# Editing a nanobody against CTP--molybdopterin cytidylyltransferase

A glutamate projects from a helix of the target, CTP--molybdopterin cytidylyltransferase from a Gammaproteobacteria bacterium, and faces both positive and negative side chains on the starting nanobody. All structures and binding effects here are computed, not measured.

Target sequence: MTTTGALLLAAGKSRRFGGDKRAARLPSGTTVAAETLHHLSAAFDAVHVVLRENDSDAFIESLTIEAPNAGFSRCQDAHLGMGHSLAHGVAQVVNWDCLAVCLADMPFIQARTYRQLIEAFKAEASSGAILVPTYQSKRGHPVLFGSEHFPAMQLLQGDEGAKTLLEAQANNVHFVEINDAAILRDIDQPTDLLSTAKRD

Starting nanobody: QVQLAETGGGLVQPGGARTLSCAASESISSFSTMGWYRQAPGKPRELVAEIISDGSTYYGDSLKGRFTISRDNAANTVNLQMNNLAPEDTALYYCNARRWVDNLRLSYWGQGTQVTVSS

Folding the sequences together gives this model.
């Protein structure tokens, strides 16, 4: 049995949003992070959520409801950049065979799109593969990494996430065109909340 | 190593009541959260109720105030009182306990106890 899991990076700051964007409500009434987690839980075999060190119990419980079987951990060094959050998260899931790096501010990606990416990764049939989704030739999220990359991912630092690893591993990168603009759409400002996307 | 044992399931007439009980192999005060989830065939597991260490409680949206969770420290159990049961409450009910060890949240599940509301 192979495990393809979603590593949800939820420890980032809401610098331009004017509040905690993870808890901001979409028109449907659900929060940005809860909606994101809902779609991940419907698609992946496993989910692990990386939190800020001081996230409130109320916030964590709001996510737990959407994915009762998800793992949760707090990243002490999250303030140092996304690379630190990612490295911390990978260390919690070294037993997975494939890992999707998922962002908590991307609530519009539907479970069906995640399932397409999972199927595309499995079709590469390699623990050394990296799969990058594209929409109209633009790179989107999530990027899927085979388990051969987990040791290098645990060494990531800074605020660039996995960018340096992707550059170093370019010959293992497989692009897959996805007919879903949501893979490019994050929530950065309050006006971004006005999407009409529906739950899957 | 943590073991959770659910009791109190079984067949219930519509409109009936039941108390589910979850006994833990460790002190229930060692967990930050304990609660009940349920799963009906073909449906995802959903929250029924949970109680956190400060005594606060949370309930699933669909329960309409019919269910009450409580902690009994003397018996070392977490109990779910279910009133006015209906066929849609038929499910496998699971006890869950969670606690933080350093920066990692550990979660434990019981085997589940079946509640069946006859028509």
């Amino acid at each position: 049995m192979t495990t393809t899991g979603a590593l949800l990076l939820a420890a980032g700051k809401s610098r331009r949003f004017g509040g905690d964007k993870r808890a901001a409500r979409l028109p449907s009434g659900t929060t940005v992070a809860a909606e994101t987690l809902h779609h991940l839980s419907a698609a992946f075999d496993a989910v692990h959520v990386v939190l800020r060190e001081n996230d409130s119990d109320a916030f964590i419980e709001s996510l737990t409801i959407e994915a009762p079987n998800a793992g949760f951990s707090r990243c002490q060094d999250a303030h140092l950049g996304m690379g630190h959050s990612l490295a911390h998260g990978v260390a919690q899931v070294v037993n997975w065979d494939c890992l999707a790096v998922c962002l908590a501010d991307m609530p519009f990606i539907q479970a069906r799109t995640y399932r397409q990416l999972i199927e595309a990764f499995k079709a590469e049939a390699s623990s050394g593969a990296i799969l990058v989704p594209t929409y109209q030739s633009k790179r989107g999220h999530p990027v899927l990494f085979g388990s051969e990359h987990f040791p290098a991912m645990q060494l990531l630092q800074g605020d660039e996430g996995a960018k340096t690893l992707l550059e170093a591993q370019a010959n293992n990168v497989h692009f897959v065109e996805i007919n879903d603009a949501a893979i490019l759409r994050d929530i950065d400002q309050p006006t971004d909340l006005l999407s009409t996307a529906k739950r899957d | 190593q943590v073991q959770l044992a659910e009791t109190g399931g079984g067949l219930v007439q519509p409109g009936g009541a039941r108390t589910l009980s979850c006994a833990a192999s460790e002190s229930i005060s060692s967990f930050s959260t304990m609660g009940w989830y349920r799963q009906a065939p073909g449906k995802p597991r959903e929250l029924v109720a949970e109680i956190i260490s400060d005594g606060s409680t949370y309930y699933g949206d669909s329960l309409k105030g019919r269910f009450t969770i409580s902690r009994d420290n003397a018996a070392n159990t977490v109990n779910l009182q279910m009133n006015n049961l209906a066929p849609e409450d038929t499910a496998l009910y699971y006890c869950n306990a969670r606690r933080w060890v350093d920066n990692l949240r550990l979660s434990y599940w019981g085997q589940g106890t079946q509640v069946t509301v006859s028509s």

Numbering is sequential along each chain rather than by an antibody scheme. The glutamate is target Glu61, and the site extends from its helix past Pro68 to a strand carrying Phe72, Ser73 and Arg74. Edits are always to the binder, and each mutant is built on and compared with the template, the best design so far.

## 1. S56T and S107T

Neither Ser56 in CDR2 nor Ser107 in CDR3 touches the target steadily. The mutant is predicted to bind better and becomes the template. Thr107 grazes target Pro68, Thr56 makes no steady contact, and binder Arg98 trades its salt bridge with target Glu61 for a hydrogen bond to the Pro68 backbone. These shifts do not clearly explain the gain.

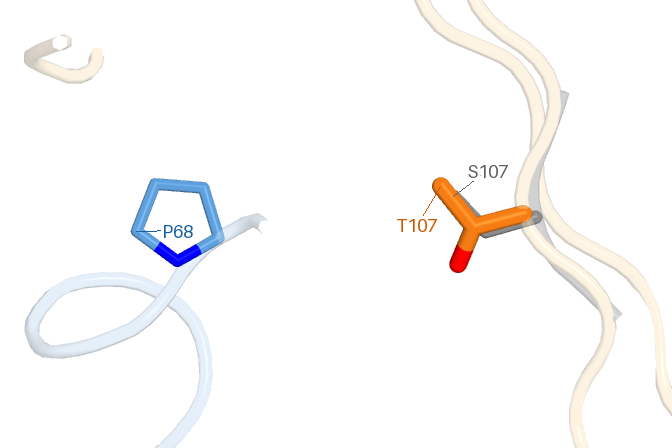
S107T beside target Pro68, with the old side chain gray, the new one orange and the target blue. Each close-up shows one of several predicted models, with close polar atoms joined by dashes; a bond that most other predictions lack is treated as absent in the text.

## 2. R98W and N103E

In CDR3, Arg98 bonds to the backbone of target Pro68, while Asn103 rests against target Arg74 and pairs with it backbone to backbone. These edits are expected to reduce affinity sharply. Trp98 reaches target Ile60 and hydrogen-bonds to Glu61, and Glu103 adds a salt bridge to Arg74. The contacts look favorable, but removing positive charge near an acidic helix may outweigh them.

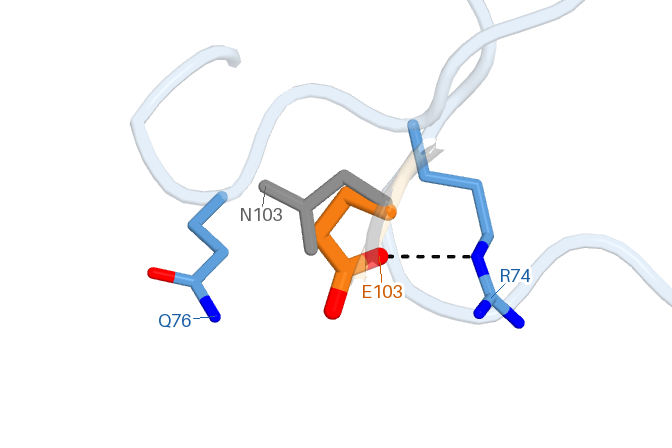
N103E with target Arg74 and Gln76.

## 3. Y58L, R98L and N103A

Tyr58 in CDR2 lies against target Glu61, while Arg98 and Asn103 meet target Pro68 and Arg74, respectively. This mutant is predicted to bind worse. Both leucines only brush the helix, and Ala103 keeps the backbone bond without the packing. A thinner interface is the likely cost, though no single edit can be blamed.

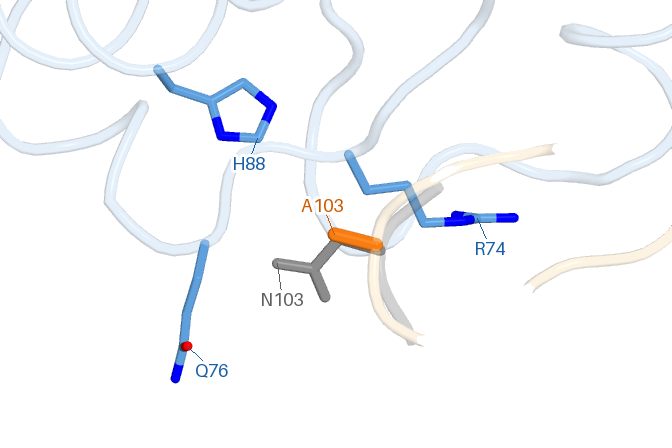
N103A with target Arg74, Gln76 and His88.

## 4. Y58S and R105K

Tyr58 covers target Glu61. Arg105 in CDR3 hydrogen-bonds to target Thr64 and holds Phe72 through packing and a backbone bond. Much worse binding is predicted, and the complex has no reliable arrangement. Lysine keeps the charge but lacks arginine's flat, hydrogen-bonding guanidinium group, which may matter, as may the lost ring at binder position 58.

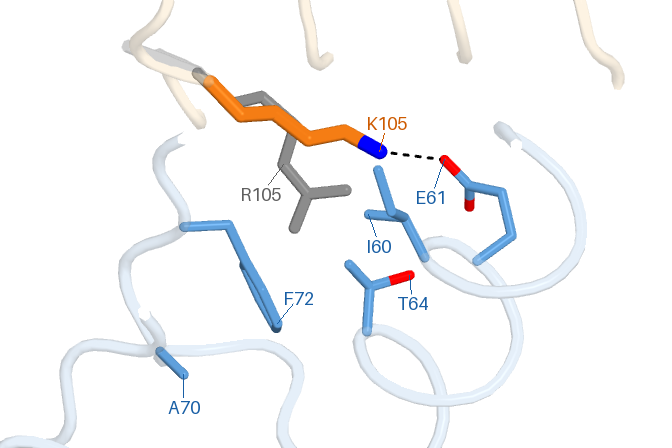
R105K among target Glu61, Thr64 and Phe72.

## 5. L104Y and R105Q

Leu104 in CDR3 skims target His48, Phe72, Ser73 and Gln92, and Arg105 engages target Thr64 and Phe72. The pair is expected to reduce affinity greatly. No dependable binding mode emerges. Losing Arg105 is again a plausible cause, though tyrosine's bulk could contribute.

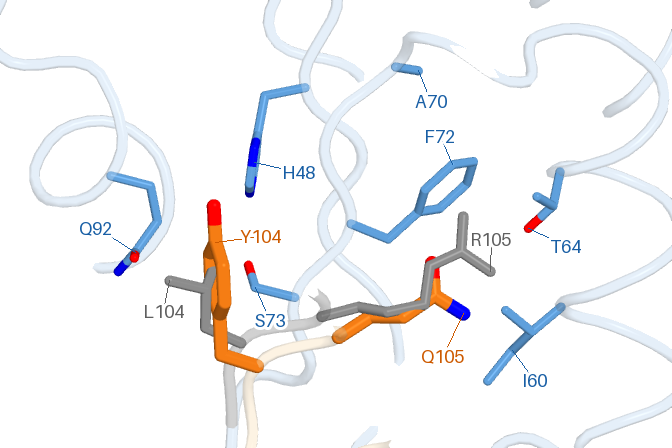
R105Q and L104Y near target His48, Thr64, Phe72 and Gln92.

## 6. I52V, Y58F and R98K

Ile52 in CDR2 has no lasting contact, Tyr58 leans on target Glu61, and Arg98 bonds to target Pro68. Together the edits are expected to enhance affinity, and all enter the template.

Val52 now nestles against target Asp57, Ala58 and Glu61. Phe58 covers target Glu61 and Ser62, and Lys98 forms a salt bridge with Glu61. Binder Ser32, Thr33 and Thr56 also reach the helix, while framework Trp109 lets go of target Pro68 and Asn69. Slightly smaller side chains may let the nanobody settle closer to the helix, but the credit belongs to the group.

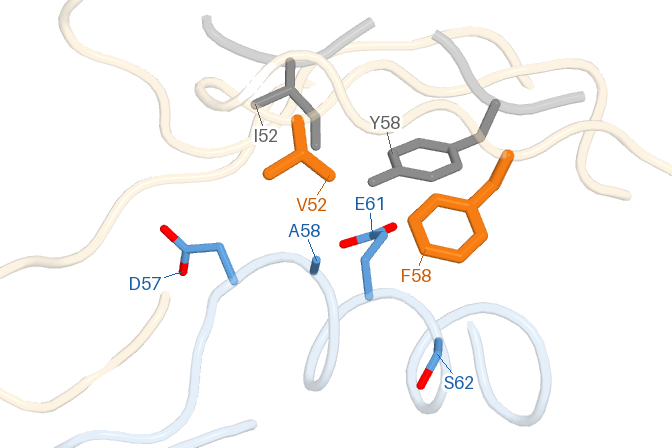
Y58F and I52V with target Asp57, Ala58, Glu61 and Ser62.

## 7. K98P and W100F

Lys98 pairs with target Glu61. Trp100 in CDR3 hydrogen-bonds to target Asp57 and lies across Ile60, Phe72, Ser73 and Arg74. The mutant is predicted to bind far worse and cannot be placed with confidence. Proline removes a charge and constrains the backbone, while phenylalanine lacks the indole's breadth and NH donor. Either could unseat the loop.

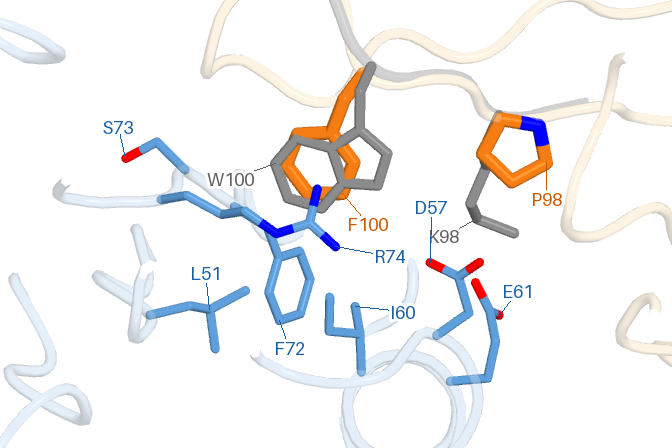
W100F and K98P with target Asp57, Ile60, Glu61 and Phe72.

## 8. F58W and N103T

Phe58 sits on target Glu61 and Ser62, and Asn103 on target Arg74. A large reduction in affinity is expected. Trp58 extends to target Ile65, and Thr103 keeps the backbone bond but shifts its packing to target Gln76. Binder Ser32, Glu50 and Val52 each lose contact with part of the helix, suggesting that the larger ring may push its neighbors away.

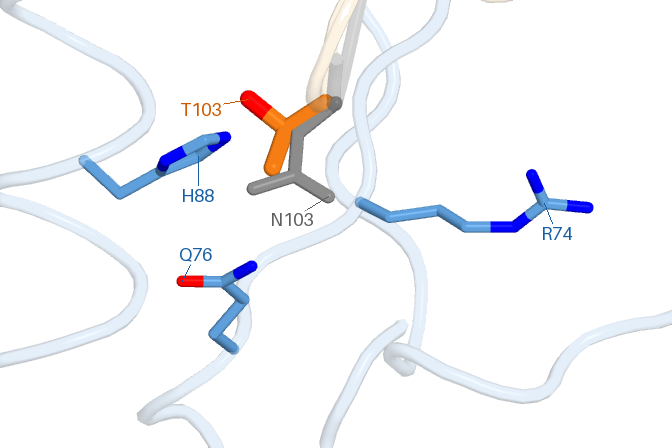
N103T beside target Arg74, Gln76 and His88.

## 9. E50R and V52I

Glu50 in CDR2 presses against the like-charged target Glu61, and Val52 touches target Asp57, Ala58 and Glu61. Binding is predicted to be far worse, with no trustworthy complex to inspect. Arginine offers the complementary charge but may be too long for this space, especially with a larger residue at binder position 52.

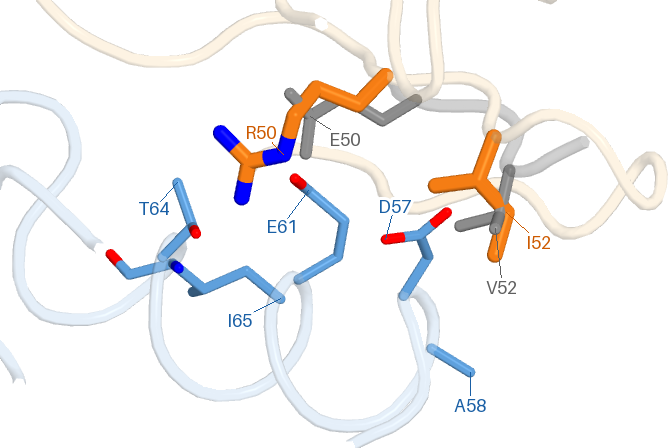
V52I and E50R with target Asp57, Ala58, Glu61 and Ile65.

## 10. W100L and R105W

Trp100 spans the target's helix and strand. Arg105 forms a salt bridge with target Glu61 in this template, besides holding Thr64 and Phe72. The edits are expected to reduce affinity severely, and the binder's placement becomes uncertain. Leucine probably underfills the indole's space, and tryptophan cannot supply arginine's charge.

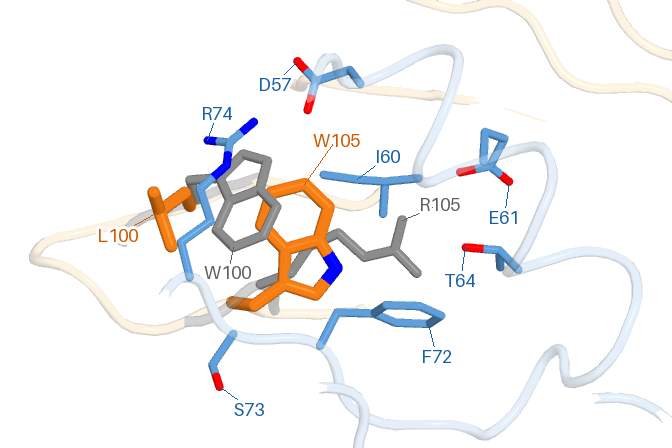
R105W and W100L laid onto the template's pose, near target Ile60, Glu61, Thr64 and Phe72.

## 11. T33N, F58H and L104T

Thr33 in CDR1 and Phe58 both rest on target Glu61, while Leu104 has only glancing contacts around the target strand. This mutant is predicted to bind much worse. Asn33 and Thr104 gain hydrogen bonds to target Glu61 and Gln92, respectively, and His58 meets target Glu61 and Ile65. However, binder Ser32 and Val52 leave target Asp57. The new polar bonds may not repay the lost packing and the cost of shedding water.

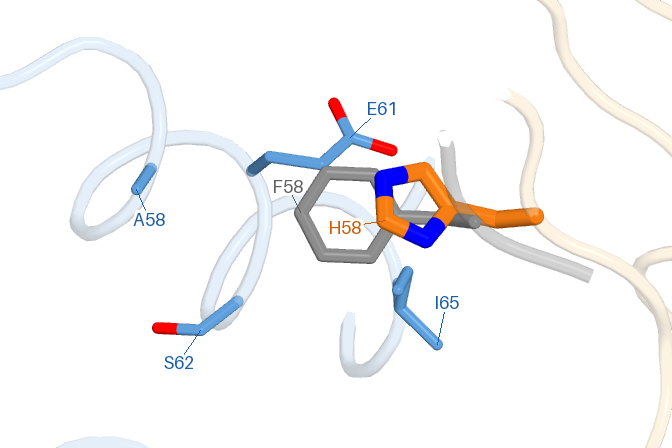
F58H with target Ala58, Glu61, Ser62 and Ile65.

## 12. T56D and R105I

Thr56 touches target Ala58, and Arg105 links target Glu61, Thr64 and Phe72. Affinity is expected to be greatly reduced. No convincing complex forms, as with the other Arg105 replacements. Isoleucine cannot make arginine's polar side-chain contacts, and Asp56 may be repelled by the acidic helix.

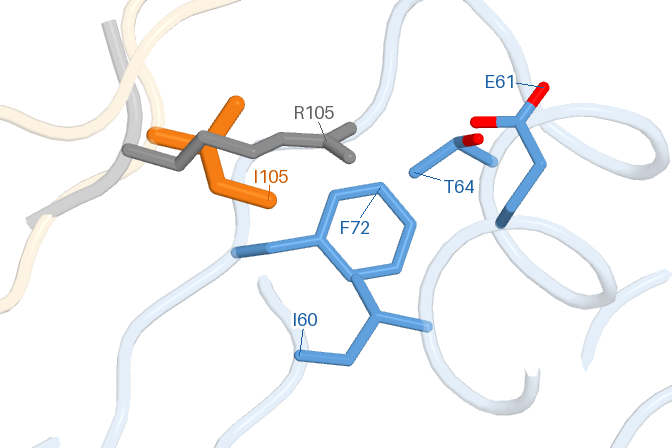
R105I with target Ile60, Glu61, Thr64 and Phe72.

## 13. T33R, E50N and V52Y

Thr33, Glu50 and Val52 cluster around target Glu61. The combination is predicted to bind far worse, and its position on the target is unresolved. Arginine and tyrosine may overcrowd a surface that suits small residues, obscuring any effect of Asn50.

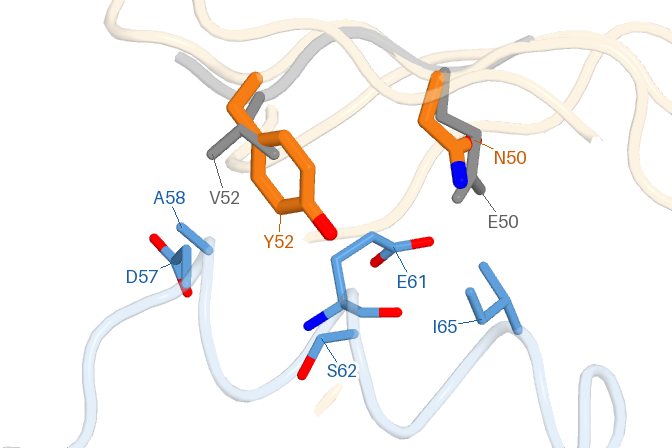
V52Y and E50N laid onto the template's pose, near target Asp57, Ala58, Glu61 and Ile65.

## 14. E50N and R99Q

Glu50 holds its negative charge close to target Glu61, and Arg99 in CDR3 has no steady partner on the target. These edits are expected to enhance affinity, and both are carried forward. Asn50 keeps the packing on Glu61 and adds a hydrogen bond, while Gln99 stays out of contact. Replacing repulsion with a neutral donor is the likeliest explanation, although R99Q may contribute.

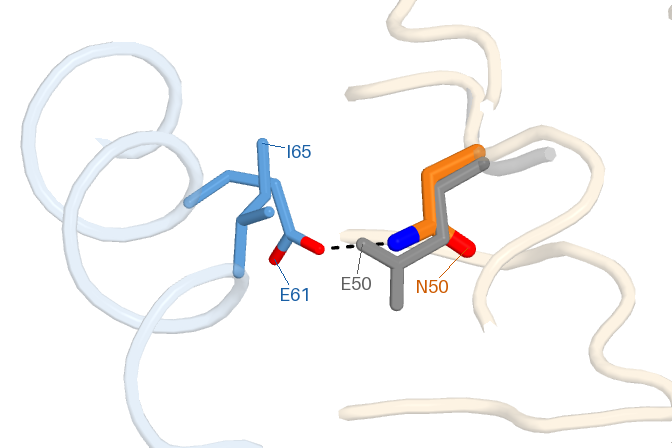
E50N beside target Glu61 and Ile65.

## 15. V52I and N103G

Val52 fits against target Asp57, Ala58 and Glu61, and Asn103 against target Arg74. Worse binding is predicted. Ile52 keeps the same partners, but binder Ser32 and Thr56 lose their helix contacts and Lys98 loses its salt bridge. Gly103 retains only the backbone bond. The extra methyl group may disturb the fit, and glycine may loosen CDR3.

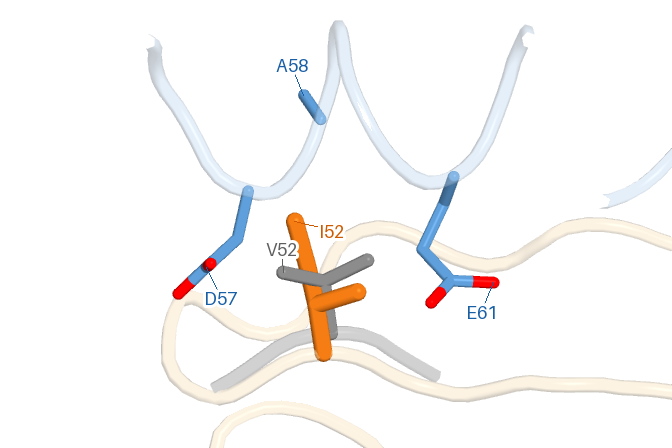
V52I with target Asp57, Ala58 and Glu61.

## 16. D54M and K98N

Asp54 in CDR2 grazes target Ala58, and Lys98 makes its salt bridge with target Glu61. The pair is expected to reduce affinity steeply. Met54 finds no steady contact, Asn98 scarcely reaches Glu61, and binder Val52 slips off target Ala58. The missing charge pair is probably the main loss.

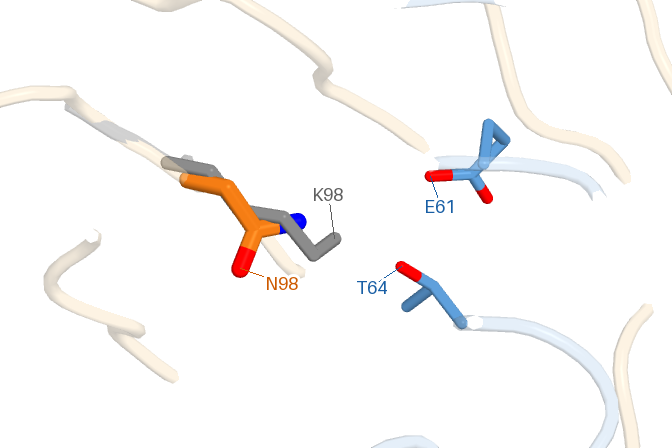
K98N with target Glu61 and Thr64.

## The resulting design

Mutant 14 is the best overall and is predicted to bind far better than the starting nanobody. It carries E50N, I52V, S56T, Y58F, R98K, R99Q and S107T.

Final sequence: QVQLAETGGGLVQPGGARTLSCAASESISSFSTMGWYRQAPGKPRELVANIVSDGTTFYGDSLKGRFTISRDNAANTVNLQMNNLAPEDTALYYCNAKQWVDNLRLTYWGQGTQVTVSS

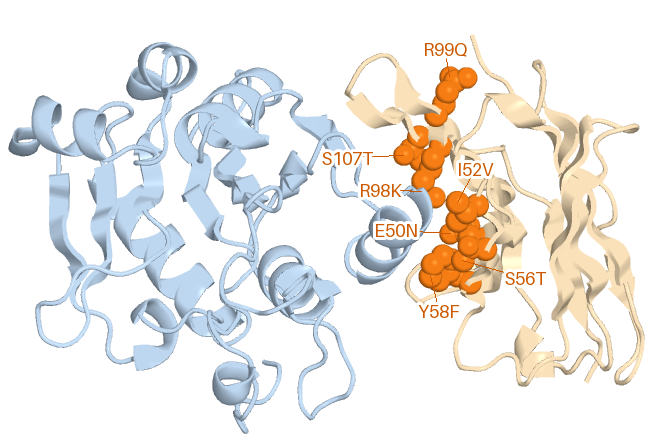
The whole final complex, with the target pale blue, the binder pale orange and side chains that differ from the start as orange spheres.

## What this target wants

The predictions favor a close, complementary fit around target Glu61. On the binder, that means positive charges from Lys98 and Arg105, a compact neutral donor at position 50, small side chains at 33 and 52, and phenylalanine at 58.

Along the target strand, they favor binder Trp100, whose broad ring reaches across from the helix, with Asn103 and Arg105 combining backbone bonds and packing. Every mutant that replaces one of these is predicted to bind worse.

The predictions argue against added bulk at binder positions 33, 50, 52 and 58, an acid facing target Glu61, and loss of charge at binder position 98. Since the edits all come in groups, these preferences are inferences. An added hydrogen bond or salt bridge is not enough to mark an improvement, so each edit is best judged alongside what its neighbors lose.